# Shaping a minibinder against thymidine kinase

A phenylalanine on a β-strand of thymidine kinase sits amid charged neighbors, where several side chains of a 73-residue minibinder meet it. Nearby target helices and loops complete the site.

Target sequence: MRGVIRELSHCDFLRCPDDNIAMAKLFFRYAAMNAGKSTALLQVAHNYEERGHRVRIFTSATDNRYGQGFVTSRLGPQREAELFSPETDFAAIFDAAERVSCLLIDEAQFLTEAQVWALHAIAHIKGTPVICYGLRTDFRGQLFPGSASLLGLADEMDEMKTICHCGRKATMNMRVDEHMKRVTEGAQVEIGGNARYRAVCGRCFHSL

Starting binder: QEKYHFIVSFENENGKYKAEAKYFGRIIFIEELIDENGKPRNDLDDEEDYELHLQAFKKAEEVAEELIEEEEQ

Predicted starting complex, target first:
């Protein structure tokens, strides 16, 4: 191998200029809140674009009656993003648009099972990598629907590190009230956005 | 198959750093970055840590390119 100028490799046989597209995968990067998931998504987008490649960025539709979706870093940078809702047909909107090098999905916990399957097919059949960022469980420790499907279907899963106030790794989200006391009941998604959250380890999650 | 998992080392005016990197074709993730004292530098919402991650990414790109070139020879 090292003594050979060039081996007739799989790359030559495939004659594909980008073997990595043929090996495209569905990724799920998950973390507790405040782990910098949106910042990490924007870093990946920047890295693709710096190399002359295009990406498409999606985030969940929320109570956003007036605007384009955005993915925002706490450092200030933000990007326009396409909105998805449970009705979004990823296969159709993928086929209708110019091919890109990667799909980046923020708030992926809000995907439906059918949408995760569509994204799986985009990766494995259409050859475009899909990177999903999101939460794993809600404040009661219950899986979000998109997270459940991604844990079962993603080809690569990766936990982003967050630190609990006790110094251990934070893996859970605790919902707190205005007095910073744990809230154990309520809707999985609170409309209006007034809920407060703390990333905690499993031990601290049980200590209430 | 075309998945690499490696450590990169780099240095700037503030010190020496190491970062764990995963490569999946054109996708690079920086998993863990530490300074020379072993202190984690992974708060992506902190400007200094964010800049360190960009430097680690550029170094990981260089290493990945070298690995790909070696396999093509």
């Amino acid at each position: 191998m090292r003594g050979v100028i060039r081996e007739l490799s799989h790359c030559d046989f495939l004659r594909c200029p980008d073997d990595n597209i043929a090996m495209a995968k569905l990724f799920f990067r998950y973390a507790a809140m405040n782990a910098g998931k949106s910042t990490a998504l924007l870093q990946v987008a920047h890295n693709y674009e710096e190399r002359g490649h295009r990406v498409r960025i999606f985030t969940s539709a929320t109570d956003n009656r007036y605007g384009q979706g955005f993915v925002t870093s706490r450092l200030g940078p933000q990007r326009e993003a396409e909105l998805f809702s449970p009705e979004t047909d990823f296969a159709a909107i993928f086929d209708a648009a110019e091919r890109v090098s990667c799909l980046l999905i923020d708030e992926a916990q809000f995907l439906t099972e059918a949408q995760v399957w569509a994204l799986h097919a985009i990766a494995h059949i259409k050859g475009t990598p899909v990177i999903c960022y999101g939460l794993r469980t809600d404040f009661r420790g219950q899986l979000f629907p998109g997270s459940a499907s991604l844990l079962g279907l993603a080809d690569e899963m990766d936990e982003m590190k967050t630190i609990c106030h006790c110094g251990r790794k934070a893996t859970m989200n605790m919902r707190v009230d205005e007095h910073m006391k744990r809230v154990t009941e309520g809707a999985q998604v609170e409309i209006g956005g007034n809920a407060r959250y703390r990333a905690v380890c499993g031990r601290c999650f049980h200590s209430l | 198959q075309e998945k690499y998992h490696f450590i990169v080392s780099f240095e700037n005016e503030n010190g020496k750093y190491k970062a764990e990197a995963k490569y999946f074709g054109r996708i690079i993730f920086i998993e863990e970055l530490i300074d020379e004292n072993g202190k984690p530098r992974n708060d992506l919402d902190d400007e200094e840590d964010y800049e360190l991650h960009l430097q680690a990414f550029k170094k990981a790109e260089e290493v990945a390119e070298e690995l790909i070139e070696e396999e093509e020879q």

All structures and outcomes here are computed, so the effects on binding are plausible predictions, not measurements. Each step is compared with the working design, the best binder up to that point.

## The polar rim

What does D45M do in a binder loop? Predicted affinity decreases. Asp45 hydrogen-bonds to the target's Thr39 and forms a salt bridge with its Arg74. Methionine still lies against Arg74 but makes neither polar interaction, which probably explains the loss.

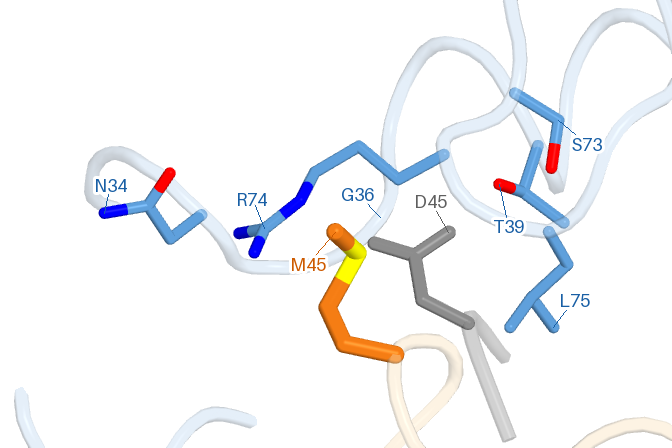
D45M near the target's Thr39 and Arg74, with the old side chain gray, the new one orange and target residues blue. The close-ups each come from a single predicted structure, whose polar contacts are dashed; the text counts only contacts that most of the models share.

How does E32K, a charge reversal on the binder's third strand, fare? It scores below the working design. Glu32 only grazes the target's Lys161, and lysine finds no lasting partner. The binder shifts, gaining links to the target's Gln43 and Arg51 but losing the salt bridge from its own Glu31 to the target's Arg29. The cost may therefore be indirect.

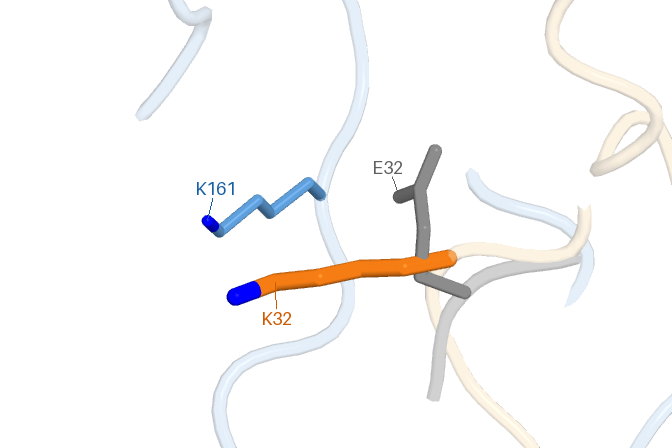
E32K beside the target's Lys161, with the old binder laid onto the new pose.

Does shortening an acid on the binder's helix, E61D, matter? The replacement is computed to be unfavorable. Both acids pair with the target's Arg51, but the shorter one may have to pull the binder over to reach it. New contacts form with the target's Gln43 and Leu75, while binder Leu44 leaves target Thr39 and Ala40, and binder Arg26 leaves target Tyr48.

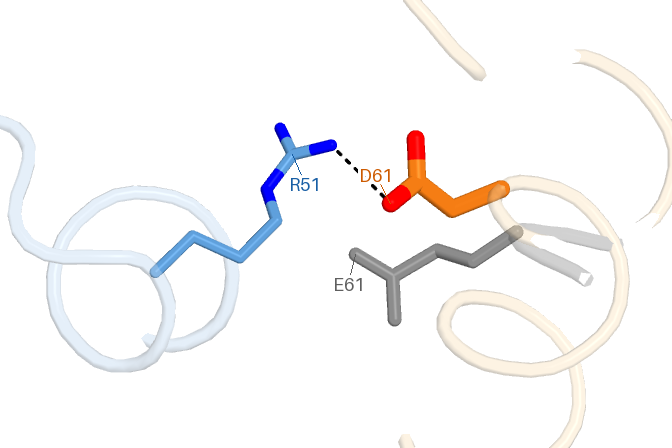
E61D next to the target's Arg51.

## The strands and a neighboring loop

What about F24W, on the binder's second strand? It ranks lower. Phe24 rests against the target's Phe27 and Glu156; tryptophan keeps both and also reaches Lys25. These contacts do not explain the decline.

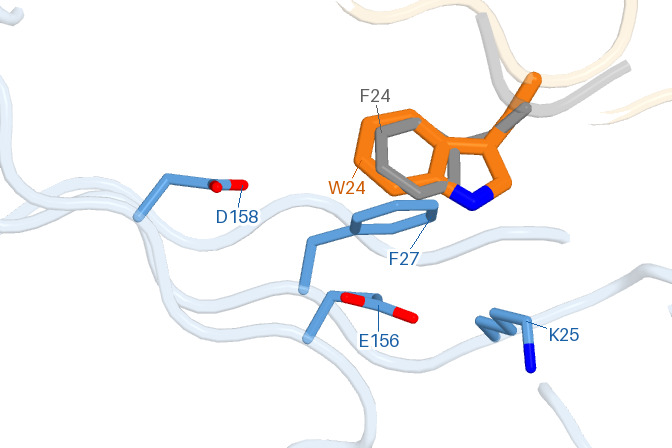
F24W among the target's Lys25, Phe27 and Glu156.

Where does K22H, on the same strand, leave the design? It comes out behind in the prediction. Lys22 forms a salt bridge with the target's Asp158, whereas histidine, shorter and mostly uncharged, holds no steady contact. The binder also moves, taking its Arg26 away from the target's Tyr48 and His53.

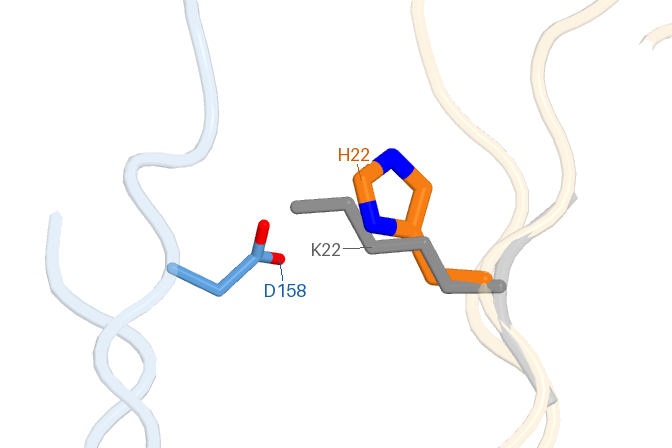
K22H near the target's Asp158.

What follows from adding a hydroxyl on the third strand with F29Y? Predicted affinity decreases sharply. The binder's Phe29 nestles against the target's Phe27, Arg29 and Ile131. The tyrosine variant cannot be placed reliably, so its contacts are unknown; perhaps the pocket lacks room or a partner for the hydroxyl.

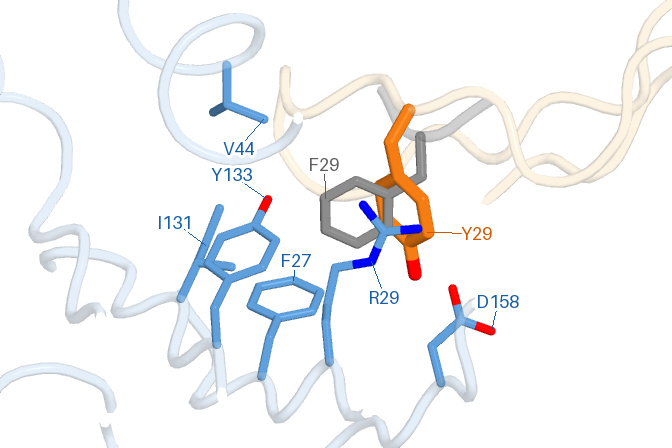
F29Y laid onto the earlier design's pose, among the target's Phe27, Arg29 and Ile131.

And K3E, a charge reversal in the binder's N-terminal loop? Predicted affinity increases, and this becomes the working design. Lys3 paired with the target's Glu156. In a shifted pose, glutamate pairs with the target's Lys25 instead and touches its Met23. The new pairing and packing apparently outweigh having a like charge near Glu156.

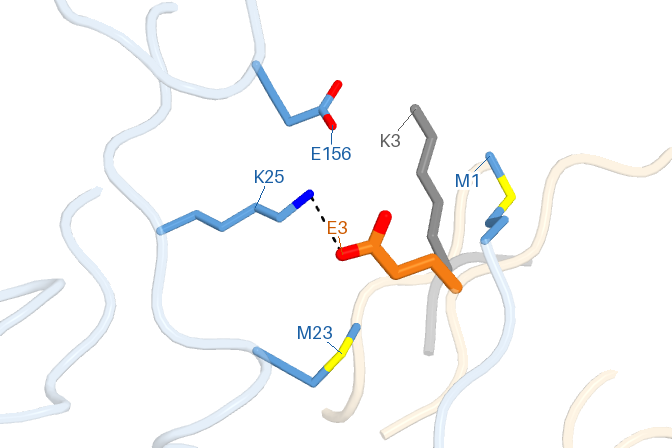
K3E with the target's Met23, Lys25 and Glu156.

What happens with F29L on the third strand? It scores far below the working design. Leucine keeps the target's Phe27 and Arg29 but no longer reaches Ile131, and the binder settles differently, with new contacts that do not compensate. Together with the tyrosine result, this suggests a pocket closely fitted to phenylalanine.

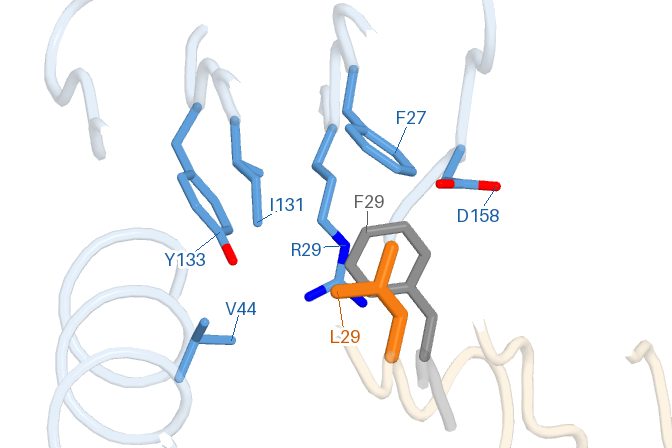
F29L among the target's Phe27, Arg29 and Ile131.

How is a hydroxyl received on the second strand, in F24Y? The variant ranks higher and is carried forward. Tyrosine preserves the ring's contacts with the target's Phe27 and Glu156 and adds a hydrogen bond to Glu156. Since tryptophan made no such bond, a well-placed donor seems to matter more here than size.

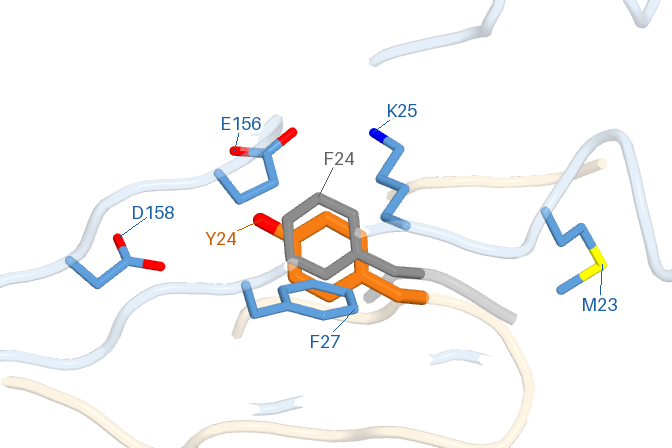
F24Y beside the target's Phe27 and Glu156.

## Loop and strand contacts across the site

Does D46S, in a binder loop, make a difference? The prediction is essentially unchanged, and Asp46 stays. Either side chain merely brushes the target's Leu75. The pose shifts and a salt bridge from binder Glu32 to target Lys161 disappears, at little apparent cost.

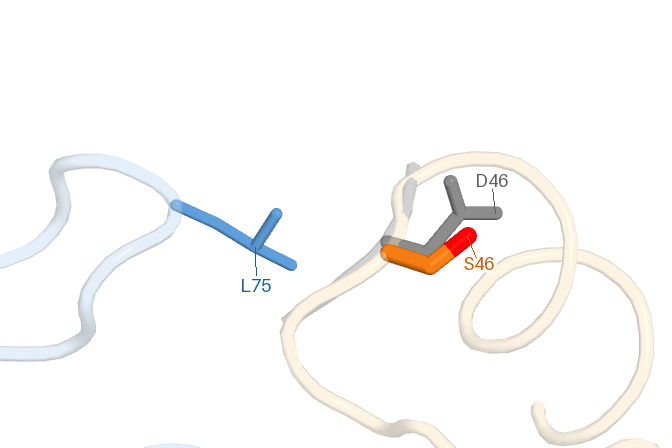
D46S near the target's Leu75.

What comes of K22Y on the second strand? It is computed to be strongly unfavorable. Tyrosine gives up the salt bridge to the target's Asp158 and leans on its Phe27. In the altered pose, binder Tyr24 trades the target's Glu156 for Met23 and Lys25, and binder Glu31 loses target Arg29. As with histidine, losing the positive charge appears to unsettle contacts well beyond this position.

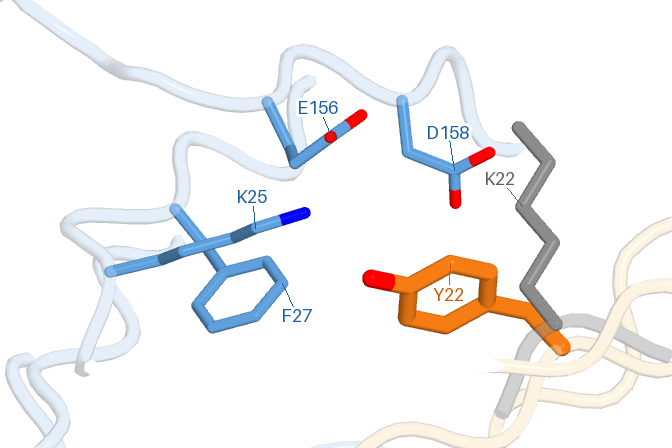
K22Y among the target's Phe27, Glu156 and Asp158.

How does a polar side chain fare on the third strand, with I27Q? The design comes out behind in the prediction. The binder's Ile27 fills a hydrophobic patch formed by the target's Phe27, Tyr48, Pro129 and Ile131. Glutamine keeps Phe27 and Ile131 and hydrogen-bonds to Tyr48, but loses Pro129. The binder moves, and despite new links elsewhere, its Glu3 and Tyr24 lose their bonds to the target's Lys25 and Glu156.

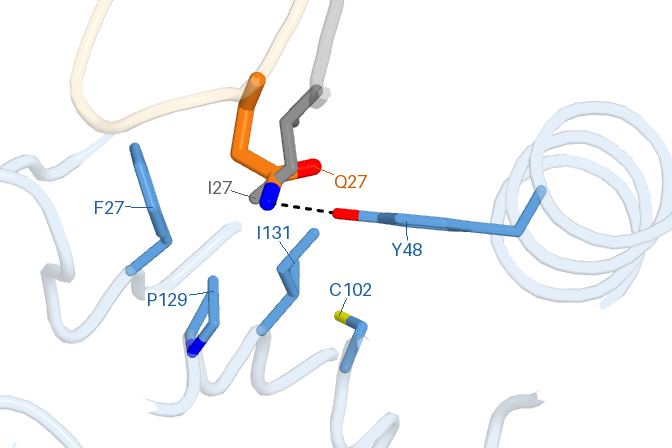
I27Q among the target's Phe27, Tyr48, Pro129 and Ile131.

And the shorter amide, I27N? It ranks much lower than the working design. Asparagine also hydrogen-bonds to the target's Tyr48, but retains none of isoleucine's packing, and the pose changes. The more nonpolar contact is lost here, the greater the predicted penalty, so a hydrogen bond seems a poor substitute.

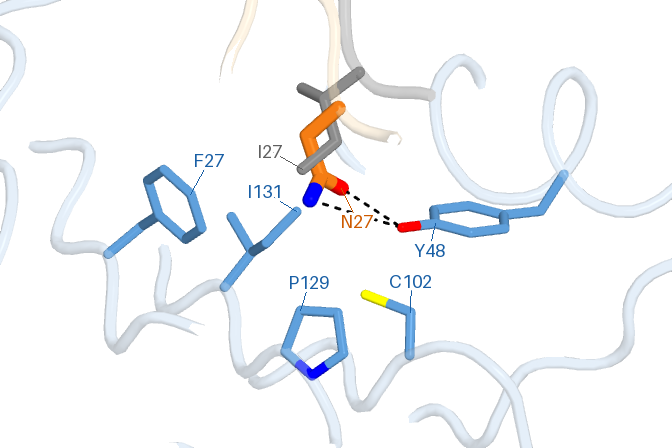
I27N among the target's Phe27, Tyr48, Pro129 and Ile131.

## Along the target's helix

What do L44I+F57I, in a binder loop and the binder's helix, do together? Predicted affinity increases, and both join the working design. Ile44 keeps leucine's contacts with the target's Thr39 and Ala40 and adds Gly36. Phe57 lay against the target's Asn47, while Ile57 meets Gln43. A snugger fit may offset the shift that brings binder Arg26 near the like-charged target Arg51, but neither replacement can be credited separately.

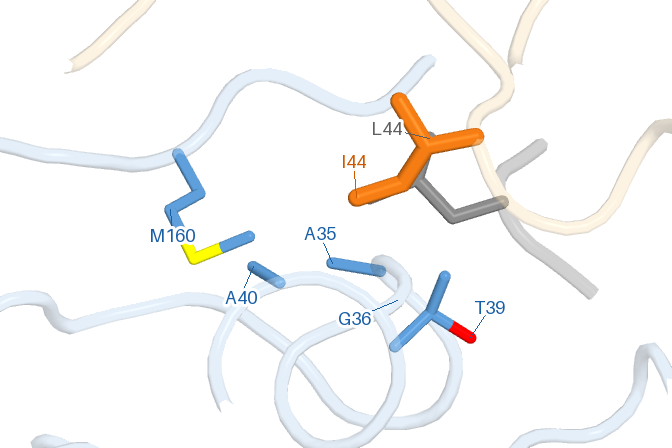
L44I beside the target's Gly36, Thr39 and Ala40.

What does D45V do in that same loop? It scores well below the working design. Aspartate's hydrogen bond to the target's Thr39 and its contact with Arg74 vanish, and valine only skims Leu75. As the binder shifts, its Ile44 loses the target's Gly36 and Ala40. Methionine also lacked the Thr39 bond, which suggests that this bond helps seat the loop.

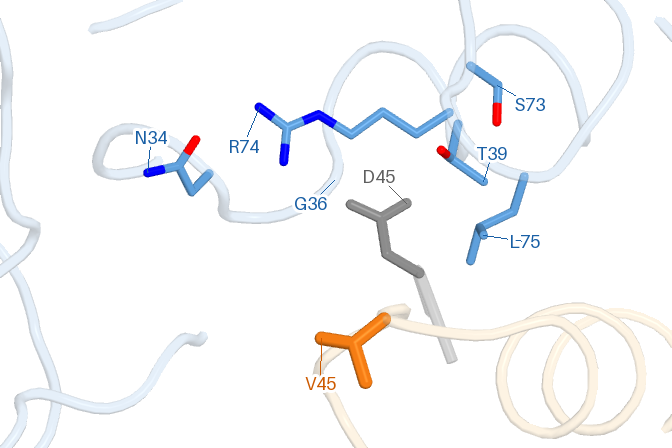
D45V near the target's Thr39, Arg74 and Leu75.

## What this target wants

The best design carries K3E+F24Y+L44I+F57I. It ranks far above the start in the prediction, and its interface is modelled with confidence.

Final binder: QEEYHFIVSFENENGKYKAEAKYYGRIIFIEELIDENGKPRNDIDDEEDYELHLQAIKKAEEVAEELIEEEEQ

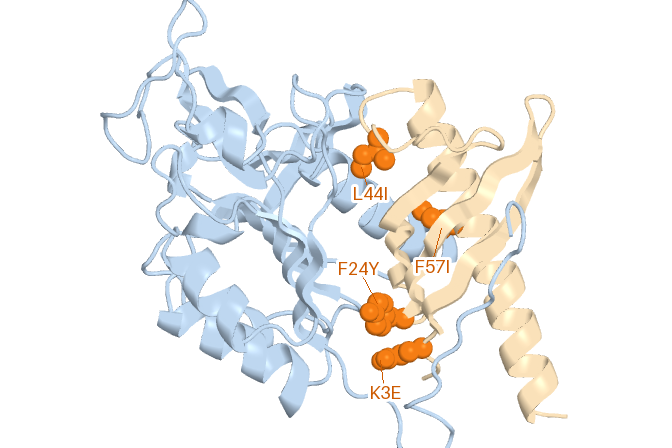
The final complex, with the target pale blue, the binder pale orange and side chains that differ from the start as orange spheres.

The predictions favor a hydrophobic core of binder Ile27 and Phe29 against the target's Phe27 and Ile131. Beside it they prefer tyrosine at binder position 24, although its hydrogen bond to the target's Glu156 is absent from the final model. Isoleucines at binder positions 44 and 57 are favored as a pair along the target's helix, where the untested binder Tyr50 also rests.

Around the core, they favor matched polar partners: binder Glu3 with target Lys25, Lys22 with Asp158, Asp45 with Thr39 and Arg74, and the full reach of Glu61 with Arg51. On the binder, they argue against amides at 27, leucine or tyrosine at 29, tryptophan at 24, rings at 22, lysine at 32 and nonpolar side chains at 45.